# Designing a minibinder for the Xanthomonadales head-tail adaptor protein

The target was the head-tail adaptor protein from Xanthomonadales.

Target sequence: MSSPLDPAFEAAHDALFAVFGEPAIVRRGRRPPVPVRVVITYNVAELGDYSQGFARVTTVKFRNPEWRPRAGDVLHVPGGRFRIERIVVDDGFVTETVLHG

Starting binder sequence: SFARRARRYVRFVFGHNPEFARLILRELKRRMSPEKRRRFKRLVEKALENGGDVSEEEAEELLELFLEALQQ

Co-folded model of the target and the binder:
């Protein structure tokens, strides 16, 4: 459902991706690869409830109208080729994922 | 409402990815006056401590400062 505020928050995410995003190519199965602009963050600590099991992961944000990621998608970025492990958060405009190591 | 959406946006950008929040602080500080930098830093740090849960007023201010800097 569209609201009068949706364009404002889409524009906020556009600005975020313009400043912090980088070009990439995403692929799902045998489908043709799709160029996208993504925000990648390396060395993100994931805290467990018991505090001692830190994992350092790479997260990737996608613009939902451009590409809505799923586990198993393959992402090509300047740093290499990575498979999407899982979805972390989806706010309706942007989906954040964690990559396999 | 705008305030509710601002809180959601702030939580998404700042609330669960500390490394991205730190990158934002580092990259945008030069686009802000010293007063705005101090206020922005306090708000980002509060958001990080609370998983993005700040008051509606704080979220609106943080969003305003953030968007202003992004558009420099």
């Amino acid at each position: 459902m569209s609201s009068p505020l949706d364009p404002a928050f889409e524009a906020a995410h556009d600005a975020l991706f313009a400043v912090f995003g980088e070009p990439a190519i995403v692929r799902r199965g045998r489908r043709p690869p799709v160029p996208v602009r993504v925000v990648i963050t390396y060395n993100v600590a994931e805290l467990g409830d018991y505090s001692q099991g830190f994992a350092r992961v790479t997260t990737v944000k996608f613009r939902n109208p451009e590409w809505r990621p799923r586990a198993g998608d393959v992402l090509h970025v300047p740093g290499g080729r990575f498979r999407i492990e899982r979805i972390v958060v989806d706010d309706g405009f942007v989906t954040e994922t964690v990559l396999h190591g | 409402s705008f305030a509710r959406r601002a809180r959601r946006y702030v939580r998404f950008v700042f609330g669960h990815n500390p490394e991205f929040a730190r990158l934002i602080l580092r990259e945008l500080k030069r686009r802000m006056s010293p007063e705005k930098r101090r206020r922005f830093k306090r708000l980002v740090e509060k958001a990080l401590e609370n998983g993005g849960d700040v008051s509606e007023e704080e979220a609106e201010e943080l969003l305003e400062l953030f968007l202003e800097a992004l558009q420099q």

All structures and binding outcomes here were computed, and none was checked by experiment.

## 1. Position 66

The first design changed phenylalanine 66 to leucine in the binder's fourth helix, where the ring lay against target Leu16. Predicted binding rose sharply, and this became the working design. Leu66 kept that contact, and binder Leu70 now reached target Leu16 too. The smaller aliphatic side chain probably let the helix settle more closely.

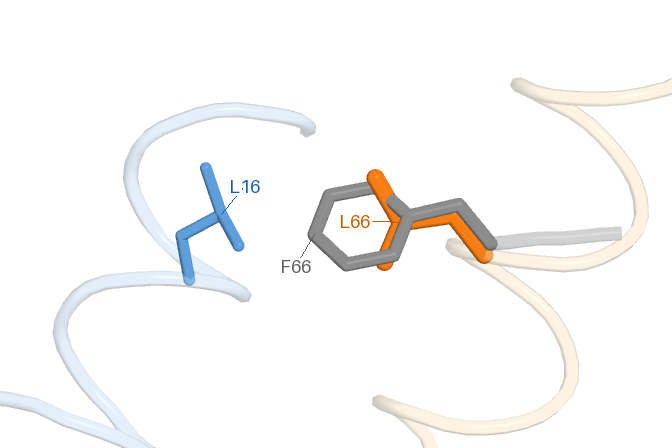
Phenylalanine 66 to leucine beside target Leu16, with the old side chain gray, the new one orange and target residues blue. These views use one predicted model apiece and draw its polar contacts as dashes; a bond that most other predictions lack is treated as absent in the text.

## 2. Position 19

Binder Glu19, in the second helix, touched target Asn43 and Val44 and formed a salt bridge with target Arg56. Changing glutamate 19 to leucine was predicted to diminish binding greatly, and no reliable complex emerged. Leucine cannot pair with arginine's charge, so the salt bridge was the likely loss.

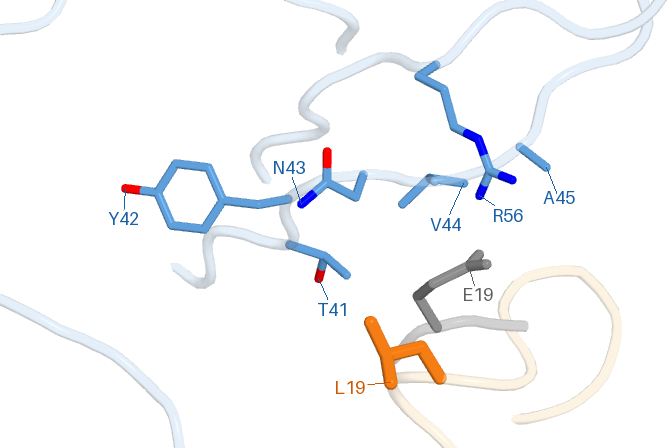
Glutamate 19 to leucine near target Asn43, Val44 and Arg56.

## 3. Positions 2, 16, 17 and 45

This design combined phenylalanine 2 to arginine, histidine 16 to glycine, asparagine 17 to aspartate and glutamate 45 to lysine. Binder Phe2 had rested on target Leu5 and Phe9, while loop residue Asn17 touched target Val44 and hydrogen-bonded to Thr59 and Glu96. The other two had no stable contact.

Together they were predicted to diminish binding severely, leaving the binder's placement uncertain. An aspartate facing target Glu96 was a plausible cause, but no change was isolated.

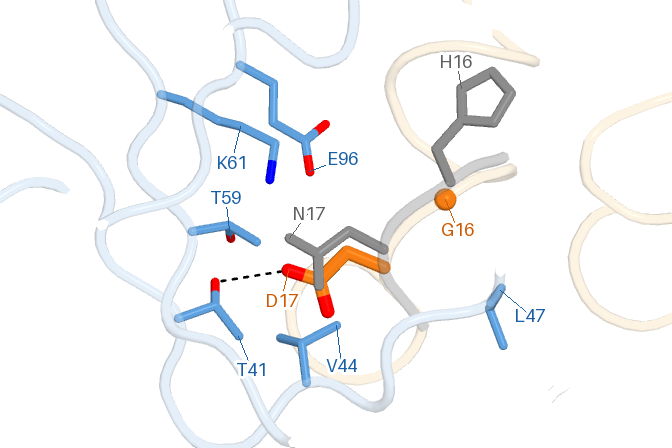
Asparagine 17 to aspartate and histidine 16 to glycine near target Val44, Thr59 and Glu96.

## 4. Position 12

Next came phenylalanine 12 to tyrosine in the binder's first helix, where the ring sat among target His13, Val89, Asp91 and Val94. The prediction was for greatly diminished binding, with no dependable binding arrangement. Tyrosine adds only a hydroxyl, which suggested that this pocket lacked the room or a suitable partner for it.

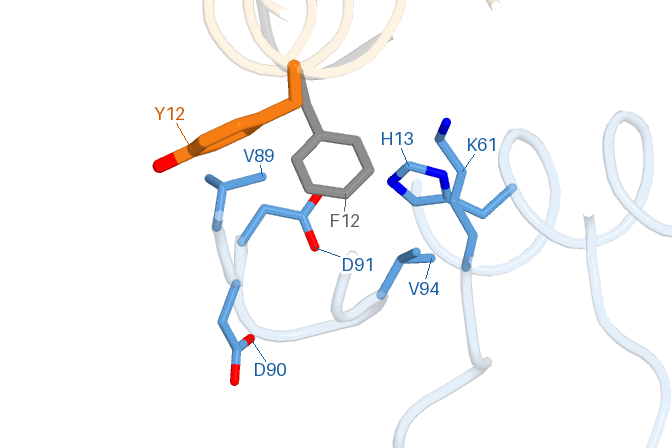
Phenylalanine 12 to tyrosine, laid onto the earlier design's pose, among target His13, Val89, Asp91 and Val94.

## 5. Position 9

Binder Tyr9, also in the first helix, touched target Phe9, Ala12 and His13 and hydrogen-bonded to the Ala12 backbone. Changing tyrosine 9 to phenylalanine was predicted to boost binding, and the working design took it on.

The ring kept its neighbors without the hydrogen bond, though binder Leu70 lost contact with target Phe20. Burying the hydroxyl may have cost more than its bond repaid.

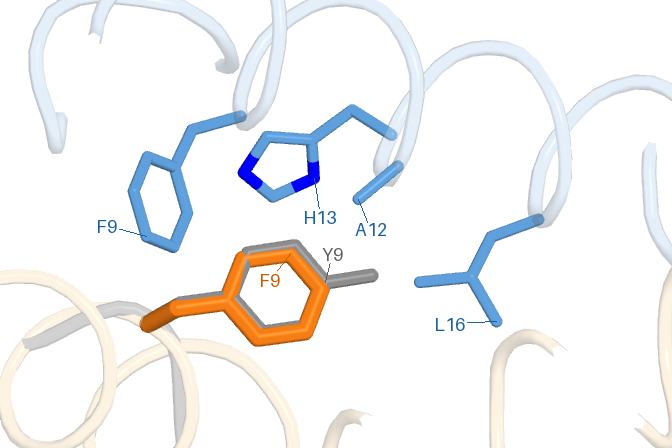
Tyrosine 9 to phenylalanine against target Phe9, Ala12 and His13.

## 6. Position 71

Near the binder's C-terminus, glutamine 71 to arginine replaced a residue with no lasting target contact. Predicted binding was essentially unchanged, and glutamine stayed. Arginine found no partner either, so the added charge apparently remained in solvent.

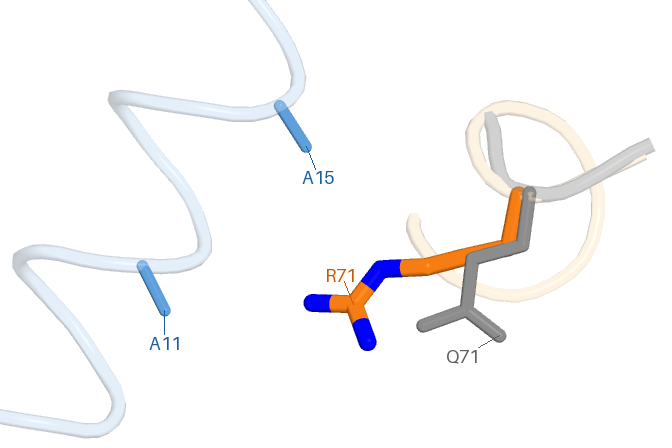
Glutamine 71 to arginine, with target Ala11 and Ala15.

## 7. Positions 23, 37, 47 and 67

Here the changes were leucine 23 to glutamate, arginine 37 to phenylalanine, alanine 47 to valine and leucine 67 to phenylalanine. Binder Leu23 had touched target Phe20, and binder Leu67 target Ala12. Positions 37 and 47, in the third helix, had no steady contact.

The set was predicted to boost binding, and all four entered the working design. Binder Phe67 spread across target Ala11, Ala12 and Ala15, Glu23 still met target Phe20, and positions 37 and 47 stayed clear. Elsewhere, binder Arg31 gained target Val19, while binder Phe20 lost target Lys61 and binder Leu28 lost target Phe20. Alanines leave a shallow surface that a broad ring could cover well, but the gain could not be credited to Phe67 alone.

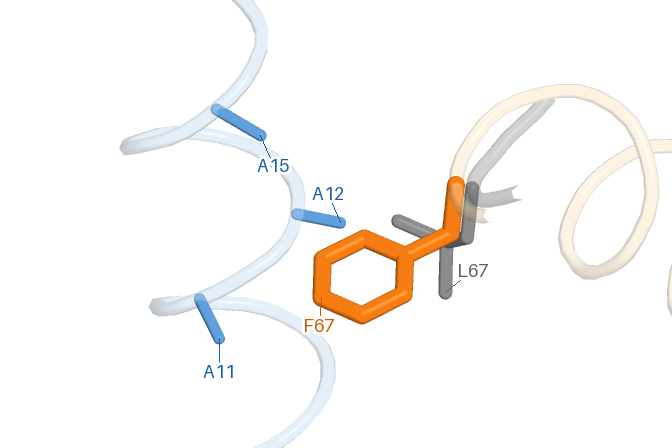
Leucine 67 to phenylalanine over target Ala11, Ala12 and Ala15.

## 8. Positions 2, 5, 13 and 19

This design joined phenylalanine 2 to alanine, arginine 5 to tyrosine, valine 13 to isoleucine and glutamate 19 to methionine. Binder Phe2 and Arg5 had touched target Phe9, with Arg5 also hydrogen-bonding to target Ser3 and pairing with Asp6. Binder Val13 met target Leu16, and Glu19 met target Val44 and Arg56.

A large drop in binding was predicted, and the complex could not be modelled with confidence. Removing both salt bridges may have contributed.

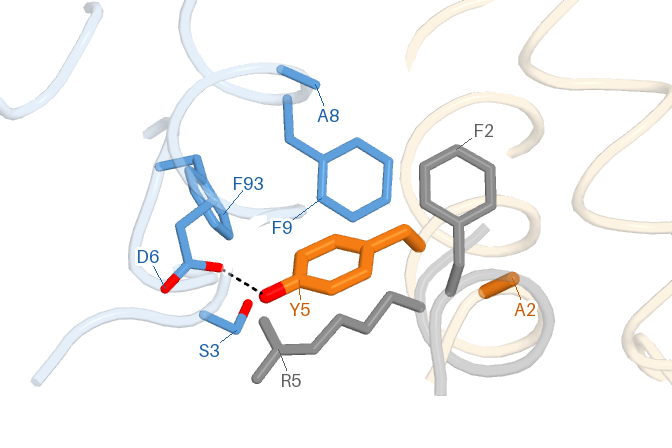
Arginine 5 to tyrosine and phenylalanine 2 to alanine near target Ser3, Asp6 and Phe9.

## 9. Position 31

Binder Arg31, in the second helix, leaned on target Val19. Changing arginine 31 to lysine left predicted binding about level, and arginine was retained. Lys31 made no steady contact, and binder His16 slipped off target Val89, suggesting that both contacts were of minor value.

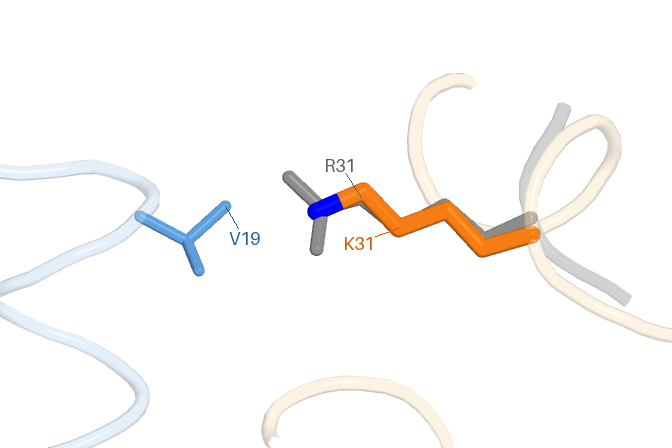
Arginine 31 to lysine beside target Val19.

## 10. Position 24

Isoleucine 24 to methionine altered a second-helix residue that touched target Leu16 and Phe20. It was predicted to diminish binding and was dropped. Met24 reached only target Phe20, and although binder Leu28 regained that ring, binder Phe67 lost target Ala15. The compact, branched isoleucine probably filled this space better than a flexible chain.

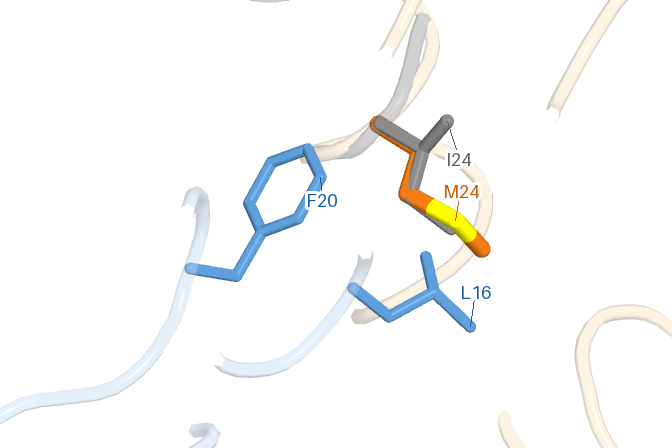
Isoleucine 24 to methionine beside target Leu16 and Phe20.

## 11. Position 70

Binder Leu70, in the fourth helix, nestled against target Ala15, Leu16 and Val19. With the change of leucine 70 to alanine, predicted binding fell steeply and no convincing complex formed. A methyl group was presumably too short to cover this hydrophobic patch.

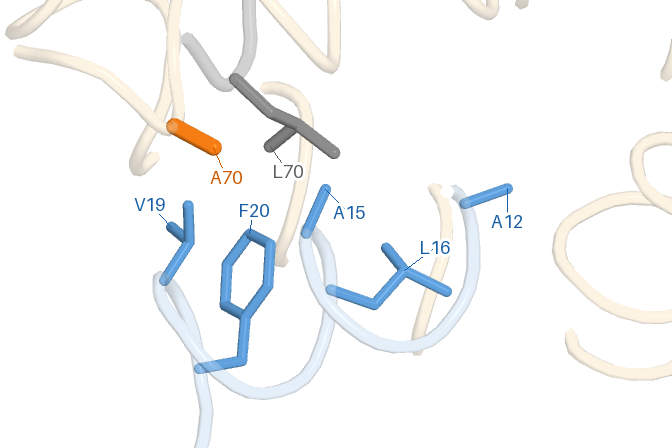
Leucine 70 to alanine near target Ala15, Leu16 and Val19.

## 12. Position 2

At the binder's N-terminus, phenylalanine 2 to asparagine replaced a ring resting on target Phe9. This was predicted to diminish binding, so phenylalanine remained. Asn2 held no steady contact, probably because a small polar amide could not replace ring-to-ring packing.

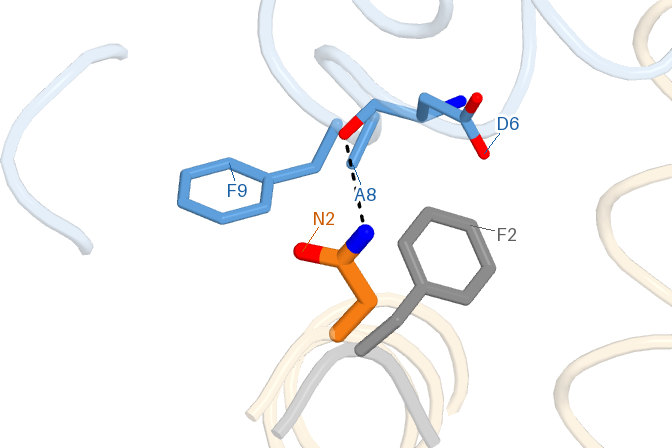
Phenylalanine 2 to asparagine near target Asp6, Ala8 and Phe9.

## 13. Positions 5, 9, 31 and 63

Arginine 5 to methionine came with phenylalanine 9 to glutamine, arginine 31 to leucine and leucine 63 to proline. Binder Arg5, Phe9 and Leu63 had all bordered target Phe9. Arg5 also engaged target Ser3 and Asp6, binder Phe9 touched target Ala12 and His13, and Arg31 touched target Val19.

The combination was predicted to diminish binding drastically, with no trustworthy placement. Disturbing the cluster around target Phe9 could explain this, as could a proline disrupting the binder's fourth helix.

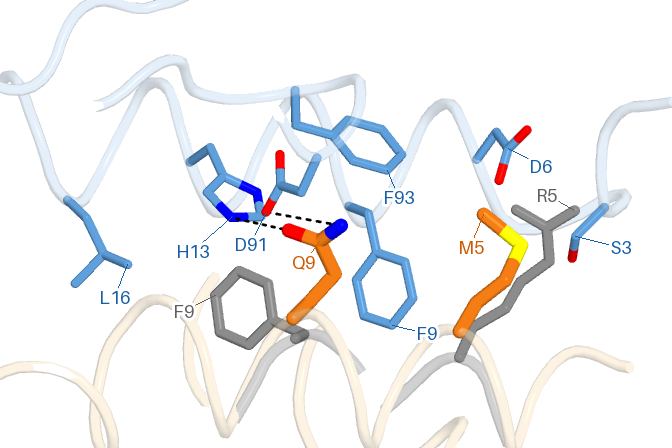
Phenylalanine 9 to glutamine and arginine 5 to methionine near target Ser3, Asp6, Phe9 and His13.

## 14. Position 20

Binder Phe20, in the second helix, lay against target Phe20 and Val39. For phenylalanine 20 to valine, binding was predicted to be far weaker, and the binder found no well-defined position. Valine is hydrophobic too, but likely lacked the reach and flat face needed to link the target's helix and strand.

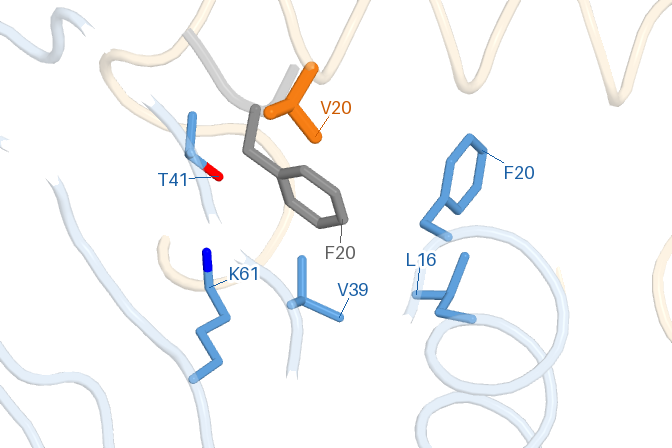
Phenylalanine 20 to valine near target Leu16, Phe20 and Val39.

## 15. Positions 2, 17, 23 and 67

This design made the changes phenylalanine 2 to arginine, asparagine 17 to aspartate, glutamate 23 to leucine and phenylalanine 67 to leucine. On the target, the old residues had respectively contacted Phe9; Val44, Thr59 and Glu96; Phe20; and Ala11, Ala12 and Ala15.

Binding was predicted to diminish greatly. Binder Asp17 traded its hydrogen bonds for a salt bridge with target Lys61, but sat close to the like charge of Glu96. Binder Arg2 only grazed target Ala8 and Phe9, Leu23 only grazed target Phe20, and Leu67 missed target Ala15. Binder Phe20 gained target Leu16, while Arg31 lost target Val19. Charge repulsion and thinner packing may both have mattered.

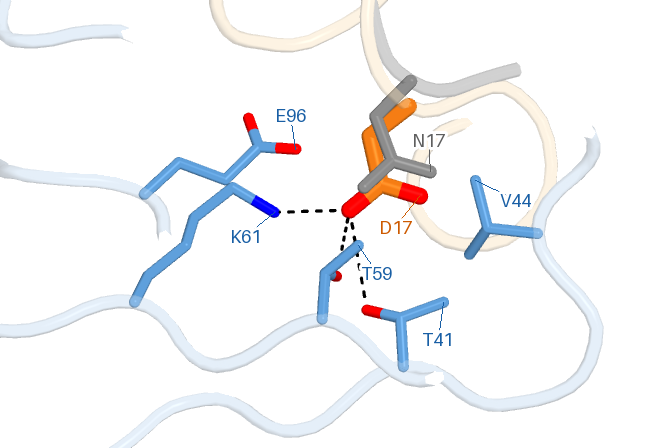
Asparagine 17 to aspartate among target Thr59, Lys61 and Glu96.

## 16. Positions 18, 19, 23 and 31

The binder's second helix received proline 18 to leucine, glutamate 19 to leucine, glutamate 23 to isoleucine and arginine 31 to alanine. Pro18 had no steady contact, while Glu19 engaged target Val44 and Arg56, Glu23 target Phe20, and Arg31 target Val19.

The result was a heavy predicted loss of binding and no reliable complex. Leu19 alone had done the same in design 2, so little could be learned about the other changes.

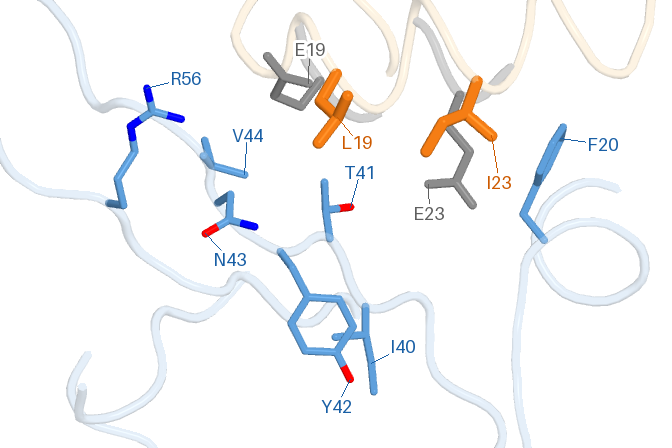
Glutamate 19 to leucine and glutamate 23 to isoleucine, with target Phe20, Val44 and Arg56.

## 17. Positions 5, 23, 31 and 66

Arginine 5 to leucine accompanied glutamate 23 to glutamine, arginine 31 to methionine and leucine 66 to phenylalanine. Binder Arg5 had engaged target Ser3, Asp6 and Phe9, and the others touched target Phe20, Val19 and Leu16, respectively.

These changes were predicted to diminish binding substantially. Binder Leu5 touched target Leu5 and Phe9 but made no polar bonds. Gln23 and Phe66 kept their partners, and Met31 had none. Binder Phe20 gained target Leu16 and Lys61, but binder Phe2, Ile24 and Phe67 lost target Phe9, Leu16 and Ala15, respectively. The missing salt bridge and the return of Phe66, disfavored in design 1, were both plausible causes.

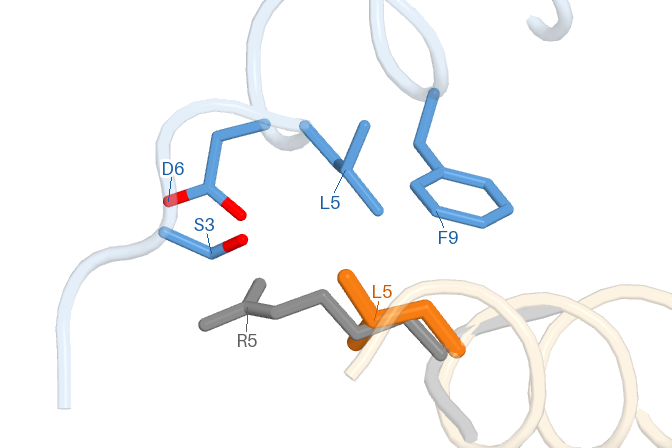
Arginine 5 to leucine near target Ser3, Leu5, Asp6 and Phe9.

## 18. Position 66

Leucine 66 to methionine revisited the binder's contact with target Leu16. It made no appreciable difference to predicted binding, and leucine stayed. Met66 kept the contact, suggesting that this site accepted either aliphatic chain more readily than a rigid ring.

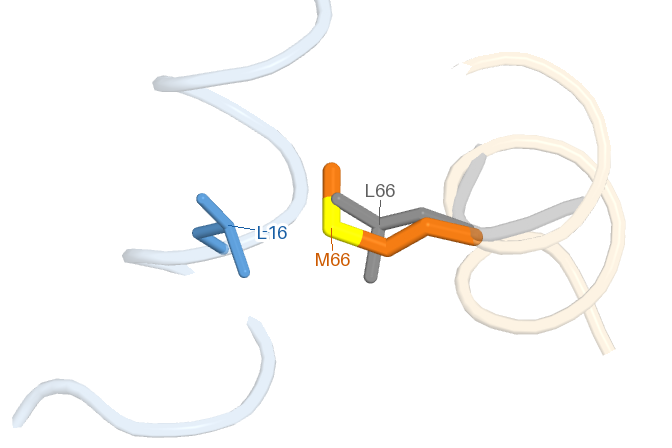
Leucine 66 to methionine beside target Leu16.

## 19. Position 20

Phenylalanine 20 to leucine replaced the binder ring that touched target Phe20 and Val39. Greatly diminished binding was predicted, and the complex was poorly defined. Since the longer leucine fared like valine, the site seemed to need the size or shape of an aromatic ring.

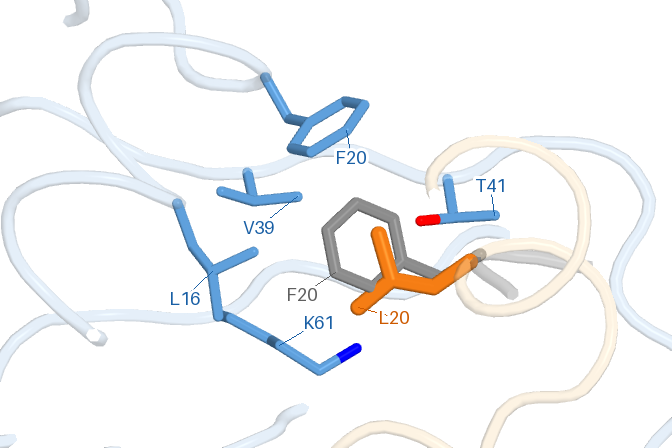
Phenylalanine 20 to leucine near target Leu16, Phe20 and Val39.

## The final design

Design 7 was the best overall, with a confidently modelled interface and far stronger predicted binding than the start. It carried Phe9, Glu23, Phe37, Val47, Leu66 and Phe67.

Final binder sequence: SFARRARRFVRFVFGHNPEFAREILRELKRRMSPEKFRRFKRLVEKVLENGGDVSEEEAEELLELLFEALQQ

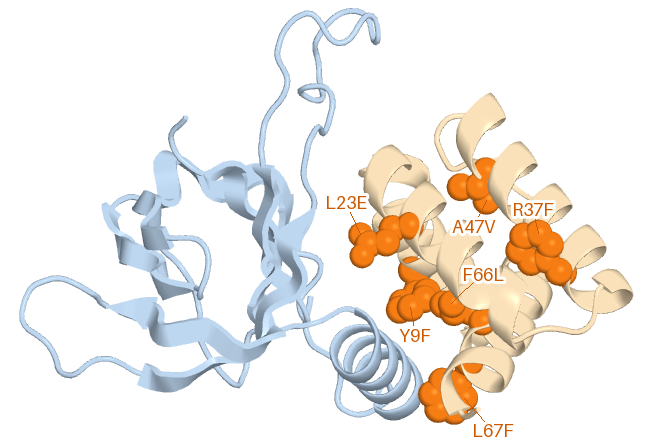
The final complex, with the target pale blue, the binder pale orange and side chains that differ from the start as orange spheres.

## What the target wanted from a binder

The predictions favored close hydrophobic cover of the target helix running from Phe9 to Phe20. On the binder, that meant phenylalanine at positions 2, 9 and 20, isoleucine at 24, leucine or methionine at 66, and leucine at 70. They also favored phenylalanine at binder position 12, in the pocket by target Val89 and Val94. Phe67 suited the target's alanine patch, though it was never tested alone.

Among polar contacts, the clearest preference was for binder Glu19 opposite target Arg56. Binder Arg5 near target Asp6 and the neutral Asn17 near target Thr59 and Glu96 also appeared useful, on evidence from combined changes only. Binder positions 31 and 71 tolerated the single changes tried.

The predictions argued against hydroxyls on the binder's rings at 9 and 12, smaller side chains at 20 and 70, a small polar residue at 2, methionine at 24, a ring at 66 and loss of the charge at 19. More tentatively, they disfavored placing an acid beside target Glu96.